Side-chain replacements in a minibinder against a bacterial globin

The binding site on this bacterial globin mixes nonpolar helix surfaces with acidic and basic side chains. A binder, here a 64-residue miniprotein, has to cover the nonpolar surface without crowding it or burying charges that have no partner. Every structure and binding outcome described here is computed rather than measured.

Target sequence: MDEAKRLRLLEEFRNQLVNFLDELIDQFPMESDFVLIRMFIKDQVPVTDILGRFIRDLLPLQEIVAKRNQQFFLENTILYTGGNIKTDKVDHFKKLWQSDTLEDCDRKVIWDWMDLFMRIAGSYHTNFGQIAGWERNNEKIIF

Starting binder: PPRLSRRRSGRPLSDYEKRRRAEEALRNGASPFFRTPEDAYDYLFDELYFLLGADPADRARLRQ

Co-folded model of the target and the binder:
Amino acid sequence: MDEAKRLRLLEEFRNQLVNFLDELIDQFPMESDFVLIRMFIKDQVPVTDILGRFIRDLLPLQEIVAKRNQQFFLENTILYTGGNIKTDKVDHFKKLWQSDTLEDCDRKVIWDWMDLFMRIAGSYHTNFGQIAGWERNNEKIIF
Amino acid sequence: PPRLSRRRSGRPLSDYEKRRRAEEALRNGASPFFRTPEDAYDYLFDELYFLLGADPADRARLRQ
């Protein structure tokens, strides 16, 4: 195993996630949620938990992201935390989407960020496999 | 890396200023949508899922 490459991929994933949050903070400077998320991601969440969750939950969607399949994200509420999205959270996200600080072309930029995250996570997974403790689940042995 | 299309007229916040604002937000209470560091990742990606699926035509109509 190339330990230096492993550590570089972990550090790169965290750094690029923070860079993305910095883009959101620049667009929504009055939204304190983004600075709070940034602090947690930088300081309190182990990078292996961040990347392990991404590999478990989002890397399987790699082809959907590559194809820019908007309809999949519109239709599939199971992607949200808890398998559904609550009405008050939808209302909050709609306000951000309606903001005159977020342009129609910004979805294209968000797709490009997703490509970047998929590339880093995909490289990690190909070279090193899933992070211990973040496998799909233990129930696969029973079924 | 990709950039969002808009630039703010003001100066971007420094790392120090972002940390100070995060600490103030924590003192004033967590977001109503997440309460722990473990939830922060999920909140960010729930928002991304919403934004990736949202219809641009609806955004334009709703800005009125």
């Amino acid at each position: 195993m190339d330990e230096a490459k492993r550590l570089r991929l972990l550090e790169e994933f965290r750094n690029q996630l923070v860079n993305f949050l910095d883009e959101l903070i620049d667009q929504f400077p009055m939204e304190s949620d983004f600075v709070l998320i940034r602090m947690f991601i930088k300081d309190q969440v182990p990078v292996t938990d961040i990347l392990g969750r991404f590999i478990r939950d989002l890397l399987p969607l790699q082809e959907i992201v590559a194809k820019r399949n908007q309809q999949f994200f519109l239709e599939n509420t199971i992607l949200y935390t808890g398998g559904n999205i609550k009405t008050d959270k939808v209302d909050h996200f709609k306000k951000l989407w309606q903001s005159d600080t977020l342009e129609d072309c910004d979805r294209k930029v968000i797709w490009d960020w997703m490509d970047l995250f998929m590339r880093i996570a995909g490289s990690y997974h190909t070279n090193f496999g899933q992070i211990a403790g973040w496998e799909r689940n233990n129930e696969k042995i029973i079924f | 890396p990709p950039r969002l299309s808009r630039r703010r007229s003001g100066r971007p916040l420094s790392d120090y200023e972002k940390r100070r604002r995060a600490e103030e937000a924590l003192r004033n209470g967590a977001s109503p949508f997440f309460r722990t560091p473990e939830d922060a990742y999920d909140y960010l990606f729930d928002e991304l899922y919403f934004l990736l699926g949202a219809d641009p035509a609806d955004r334009a109509r709703l800005r009125q």

Each candidate is made from the template, the best design so far, and compared with it. Replacements are always in the binder, and residues in three-letter form belong to the target unless marked otherwise.

Candidate 1 changes leucine 13 to threonine, lysine 18 to asparagine and tyrosine 49 to methionine. The leucine grazes Ile25, the lysine pairs with Asp22 but lies near the like charge of Arg38, and the tyrosine contacts Leu58, Phe73, Leu79 and Tyr80. The binder is predicted to stick about as before, and the template stays. Threonine and asparagine hydrogen-bond to Asp26 and Asp22 respectively, while methionine loses Leu58, so small gains and losses may cancel.

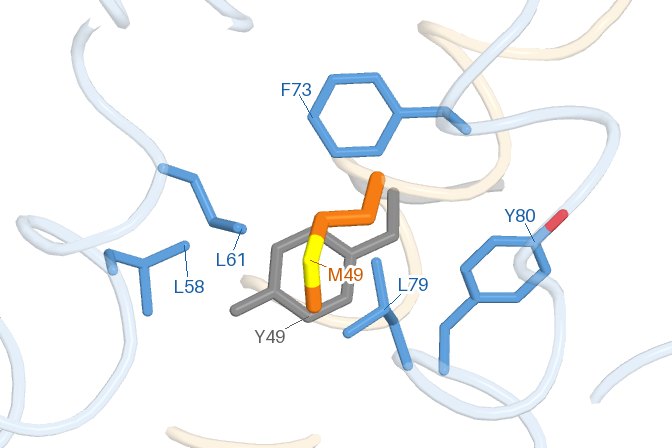
Tyrosine 49 to methionine near Leu58, Phe73, Leu79 and Tyr80, with the old side chain gray, the new one orange and target residues blue. In every panel, a dashed line is a polar contact in that particular model; the text follows the consensus of the predictions, so the two can differ.

Candidate 2 changes arginine 19 to lysine, serine 31 to threonine and phenylalanine 33 to tryptophan. The arginine pairs with Asp43, the serine hydrogen-bonds to Asp33, and the phenylalanine rests on Asp88, Lys89 and His92. Compared with the template, the set produces roughly equivalent predicted binding. Tryptophan keeps the same neighbors, and both polar links fade to simple contacts, suggesting that neither is essential.

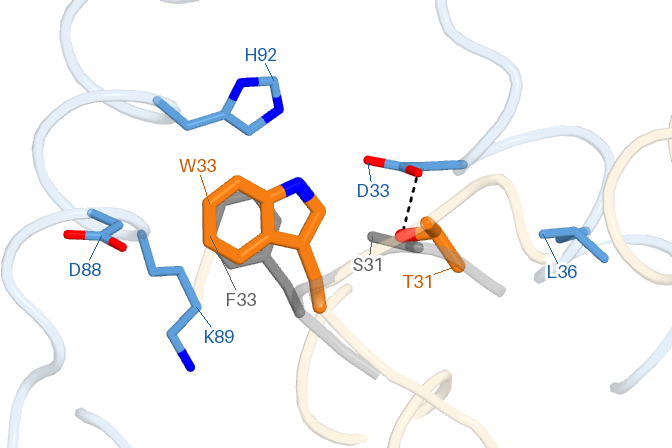
Phenylalanine 33 to tryptophan and serine 31 to threonine near Asp33, Asp88, Lys89 and His92.

Candidate 3 changes alanine 22 to isoleucine, where the binder's first helix meets Val35, Leu36 and Met39. This variant loses predicted affinity. Isoleucine misses Leu36, and binder Asp15 loses its salt bridges to Arg38 and Lys42. The branched side chain probably wedges apart helices that a methyl group lets lie close.

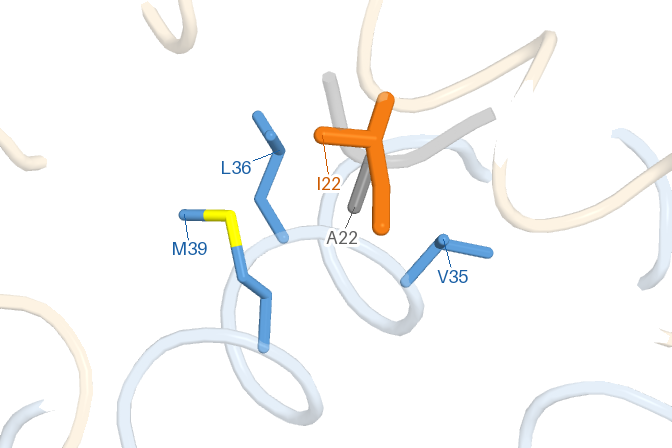
Alanine 22 to isoleucine against Val35, Leu36 and Met39.

Candidate 4 changes leucine 4 to phenylalanine, leucine 52 to phenylalanine and alanine 54 to leucine. The first leucine, in the opening loop, lies among Glu23, Leu24, Gln27, Asp106 and Val109. The other ends the second helix against Phe73, Ile110 and Trp111, and the alanine touches Trp97. Together the replacements strengthen the modelled association, and this candidate becomes the template. In a shifted pose, binder Phe4 adds Ile110, binder Phe52 reaches a patch including Leu58, Leu61, Val65 and Met118, and binder Leu54 meets Ile141. Greater nonpolar burial is a plausible cause, though no single replacement can be credited.

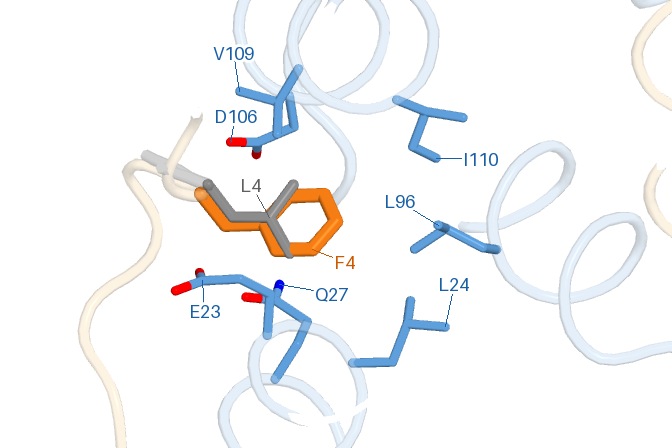
Leucine 4 to phenylalanine among Glu23, Leu24, Gln27, Val109 and Ile110.

Candidate 5 changes glycine 53 to tyrosine, just after the second helix, where the glycine only brushes Arg68 and Phe143. For predicted binding, this is very harmful. Tyrosine touches Leu61, but the binder moves and its Tyr41 and Leu48 lose Ile50 and Phe54 respectively. The turn may need glycine's small size or backbone freedom.

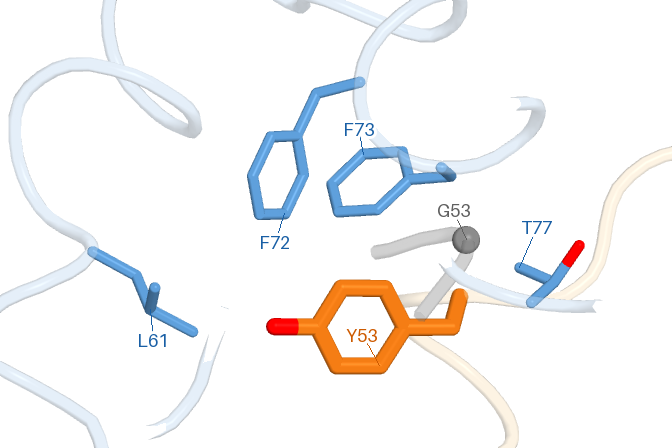
Glycine 53 to tyrosine near Leu61, Phe72, Phe73 and Thr77, with the old binder laid onto the new pose.

Candidate 6 changes proline 2 to alanine, serine 5 to valine and arginine 61 to lysine. The proline lies on Asp112 and Trp113, the serine hydrogen-bonds to Asp106, and the arginine pairs with Glu139. Put simply, the binder is expected to hold about as tightly as before. Alanine makes scant contact and lysine none that lasts, while valine keeps the backbone hydrogen bond to Asp106. The original side chains appear to contribute little.

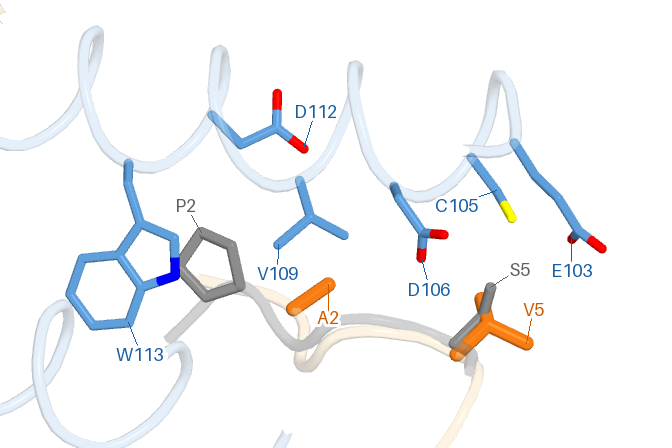
Proline 2 to alanine and serine 5 to valine near Cys105, Asp106, Asp112 and Trp113.

Candidate 7 changes tyrosine 41 to tryptophan in the second helix. The tyrosine fits among Val45, Ile50 and Arg53 and hydrogen-bonds to the backbone of Asp49. The replacement produces far looser predicted binding. The pose shifts, and tryptophan retains only Arg53, probably because its double ring is too broad for the recess.

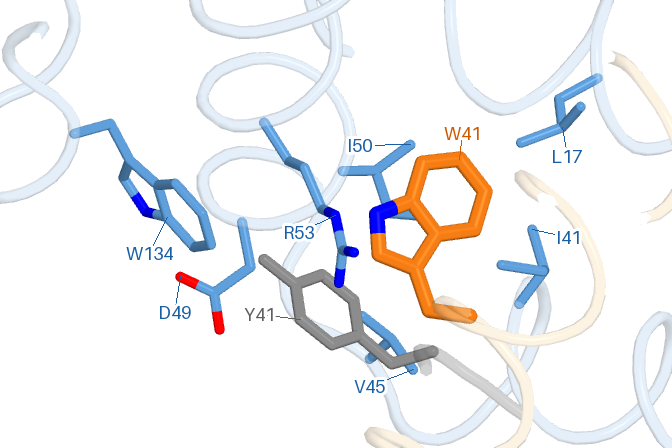
Tyrosine 41 to tryptophan among Val45, Asp49, Ile50 and Arg53.

Candidate 8 changes serine 31 to methionine, removing a hydroxyl that bonds to Asp33 from the loop between the first two helices. The variant loses a great deal of computed affinity. Methionine settles on Leu36 in an altered pose, and binder Phe33 and Phe34 lose Asp88 and Asp33 respectively. Since threonine also gives up the hydrogen bond in candidate 2 without evident cost, methionine's length is the likelier problem.

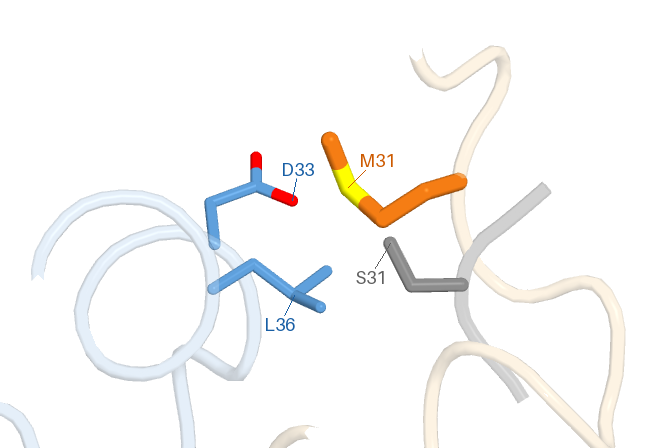
Serine 31 to methionine beside Asp33 and Leu36.

Candidate 9 changes phenylalanine 34 to isoleucine in the same loop, where the ring touches Asp33, Leu36, Ile37 and His92. This strengthens the predicted association, and the candidate becomes the template. Isoleucine trades His92 for Phe40, and binder Tyr43 regains a hydrogen bond to Asp33. A more compact side chain may seat the loop better on this largely nonpolar helix face.

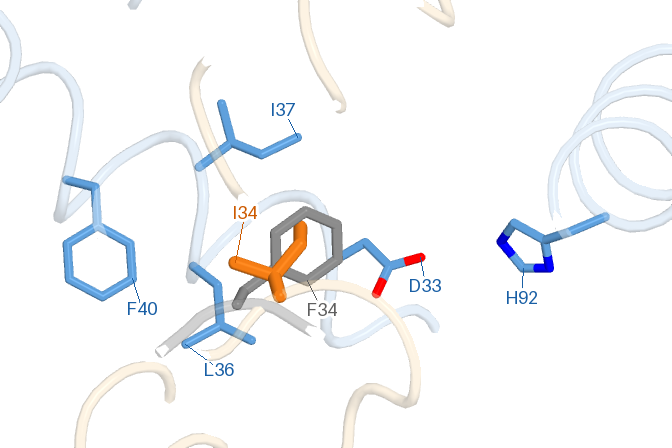
Phenylalanine 34 to isoleucine near Asp33, Leu36, Ile37, Phe40 and His92.

Candidate 10 changes glutamate 47 to glutamine in the second helix, where the glutamate contacts Phe93 and hydrogen-bonds to Trp97. For modelled binding, the replacement is essentially inconsequential, and it is not carried forward. Glutamine preserves both interactions, so the negative charge seems unnecessary.

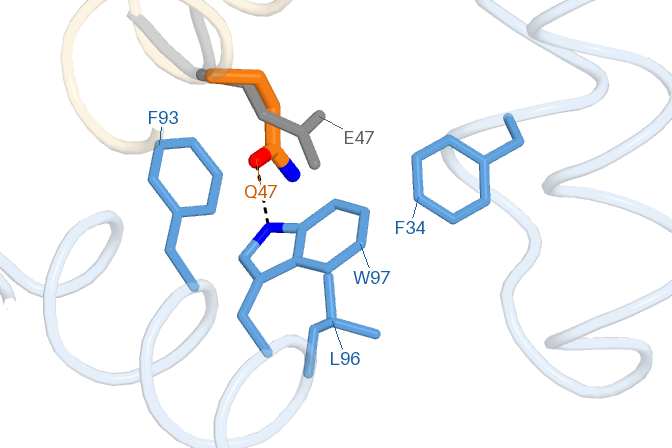
Glutamate 47 to glutamine beside Phe93 and Trp97.

Candidate 11 changes proline 2 to glutamine, replacing the ring that rests on Asp112 and Trp113. The binder is predicted to stick much as before. Glutamine only skims these residues and Val109, while binder Pro1 gains Leu116, which suggests an adaptable chain end.

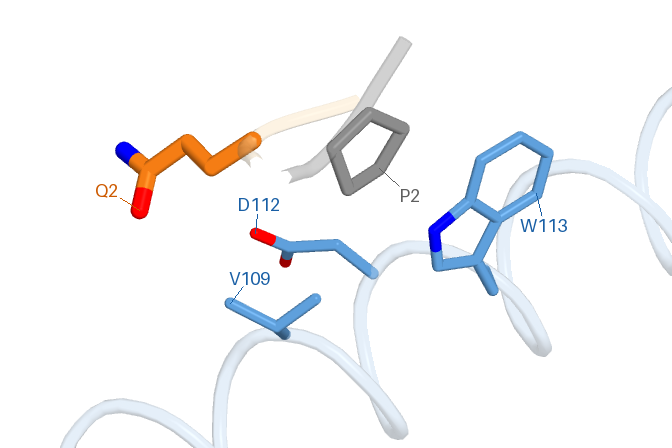
Proline 2 to glutamine near Val109, Asp112 and Trp113.

Candidate 12 changes alanine 22 to valine, phenylalanine 33 to asparagine and aspartate 55 to leucine. The alanine faces Val35, Leu36 and Met39, the phenylalanine covers Asp88, Lys89 and His92, and the aspartate hydrogen-bonds to the backbone of Gly83 and Asn84. The combination produces much looser computed binding. Valine keeps its neighbors as the pose shifts, but asparagine leaves the ring's patch and leucine finds no stable partner. Lost aromatic packing, lost hydrogen bonds and crowding by valine could each contribute.

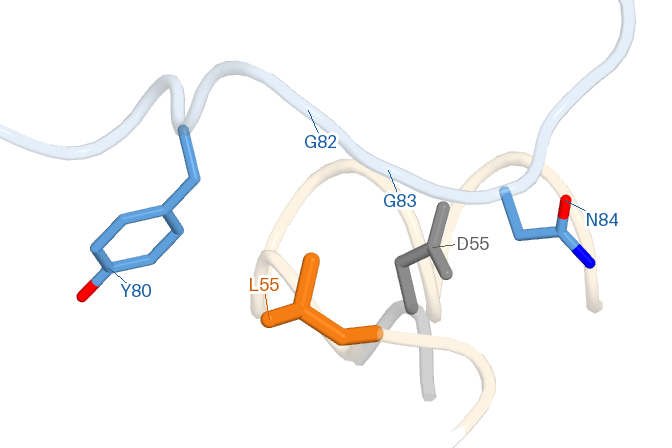
Aspartate 55 to leucine beside Tyr80, Gly82, Gly83 and Asn84.

Candidate 13 changes proline 12 to arginine, tyrosine 41 to leucine and phenylalanine 52 to leucine. The proline has no lasting contact, the tyrosine occupies the recess by Val45 and Ile50, and the phenylalanine touches Leu58, Leu61, Val65, Met114 and Met118. Relative to the template, the predicted association hardly alters. Arginine forms salt bridges with Glu23 and Asp26, binder Leu41 keeps Val45 and Ile50, and binder Leu52 moves to Phe73. Either the new charge pairs offset reduced packing, or neither ring is strictly needed.

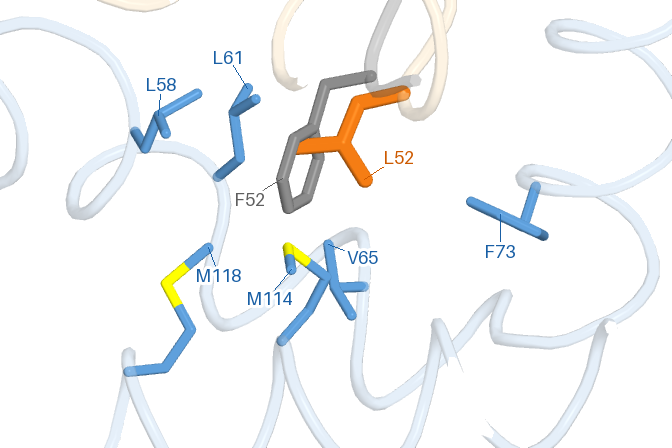
Phenylalanine 52 to leucine among Leu58, Leu61, Val65, Phe73, Met114 and Met118.

Candidate 14 changes tyrosine 43 to lysine in the second helix. The tyrosine hydrogen-bonds to Asp33 and His92 and lies against Ile37 and Phe93. The variant roughly keeps its predicted affinity. Lysine forms a salt bridge with Asp33 and still touches Ile37, which plausibly compensates for the missing ring.

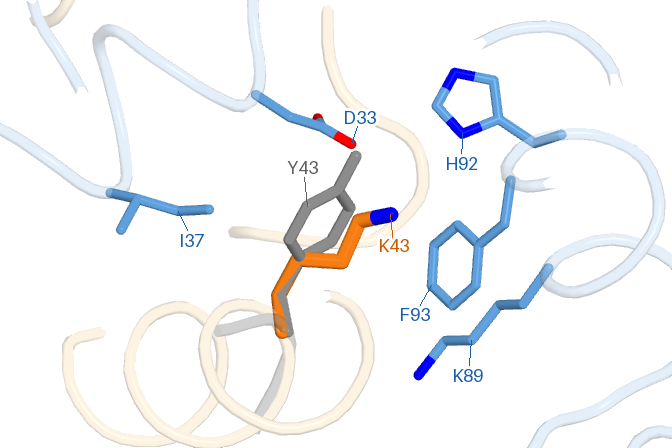
Tyrosine 43 to lysine near Asp33, Ile37, His92 and Phe93.

Candidate 15 changes alanine 40 to tyrosine, glutamate 47 to arginine and phenylalanine 52 to leucine, all in the second helix. The alanine sits against Ile37 and Phe40, the glutamate against Phe93 and Trp97, and the phenylalanine in the patch around Leu61. The set greatly weakens the modelled association. In the displaced pose, tyrosine trades Ile37 for Leu36, arginine loses Trp97, and leucine contacts Trp111 and Met114. Because candidate 13 tolerates that leucine, suspicion falls on the bulk of tyrosine or on arginine's inability to accept a hydrogen bond from Trp97.

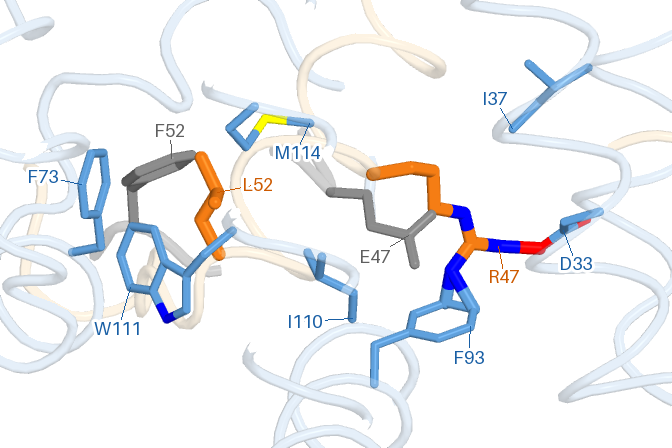
Phenylalanine 52 to leucine and glutamate 47 to arginine near Phe93, Trp111 and Met114, with the old binder laid onto the new pose.

Candidate 16 changes leucine 54 to isoleucine, at a loop position touching Leu58 and Leu61. For predicted binding, this is of little consequence. Isoleucine keeps only Leu61, and binder Arg59 gains a salt bridge to Asp57. The exact branching of this nonpolar side chain seems unimportant.

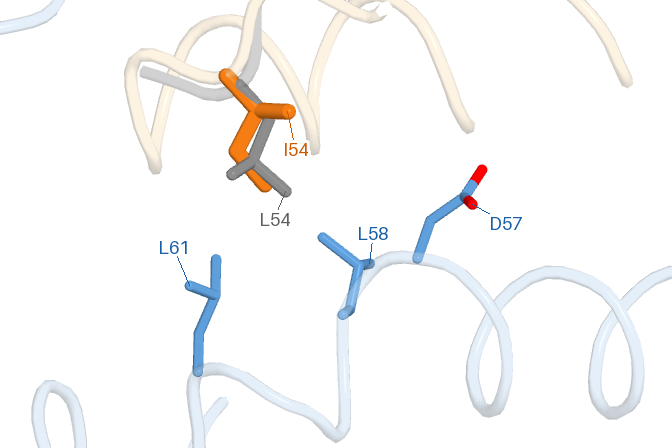
Leucine 54 to isoleucine beside Asp57, Leu58 and Leu61.

Candidate 17 changes phenylalanine 4 to lysine, alanine 22 to leucine and phenylalanine 45 to leucine. The first ring fills a pocket that includes Leu24, Leu102, Val109 and Ile110, the alanine faces Val35, Leu36 and Met39, and the second ring meets Ile50, Arg53 and Phe54. The binder is predicted to stick far less tightly. It cannot be placed reliably on the target, so contacts cannot explain the result. A charge in a nonpolar pocket, crowding between helices and lost aromatic packing are all possible causes.

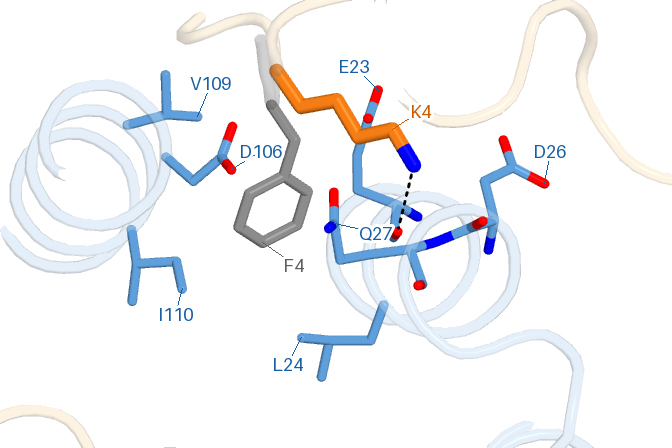
Phenylalanine 4 to lysine with Glu23, Leu24, Gln27, Val109 and Ile110.

The best design overall is candidate 9, which carries leucine 4 to phenylalanine, phenylalanine 34 to isoleucine, leucine 52 to phenylalanine and alanine 54 to leucine. Its predicted binding is far better than that of the starting binder, and its interface is modelled with confidence.

Final binder: PPRFSRRRSGRPLSDYEKRRRAEEALRNGASPFIRTPEDAYDYLFDELYFLFGLDPADRARLRQ

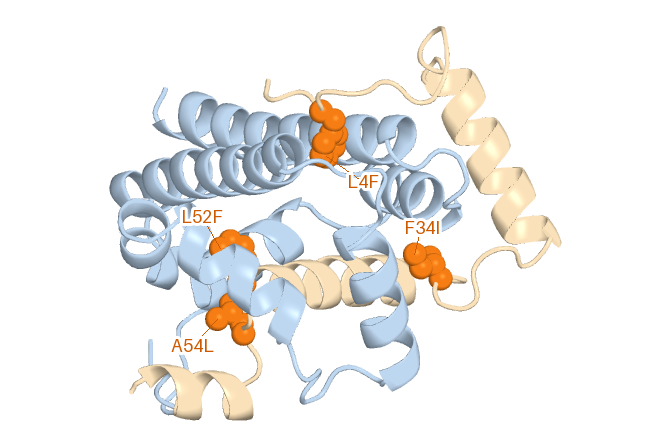
The whole final complex, with the target pale blue, the binder pale orange and side chains that differ from the start as orange spheres.

The predictions favor a binder whose second helix presents a broad nonpolar face, here through its Tyr41, Phe45, Leu48, Phe50, Leu51 and Phe52. They also favor nonpolar loop anchors, with binder Phe4 near target Leu24 and Ile110, a compact binder Ile34 on target Leu36, Ile37 and Phe40, and leucine or isoleucine at position 54. Of these, only the gain from binder Ile34 is isolated. Among other binder positions, 33 accepts either aromatic ring tried, 43 takes tyrosine or lysine as a partner for target Asp33, and 47 takes glutamate or glutamine as a partner for target Trp97. Positions 2, 5 and 61 appear permissive.

The predictions equally favor small residues where the fit seems close, namely alanine at binder position 22, serine or threonine at 31 and glycine at 53. They disfavor bulk at these sites and tryptophan at 41. On the weaker evidence of combined replacements, they also argue against positive charge at 4 or 47, a large ring at 40, and giving up the rings at 33 and 45 or the aspartate at 55.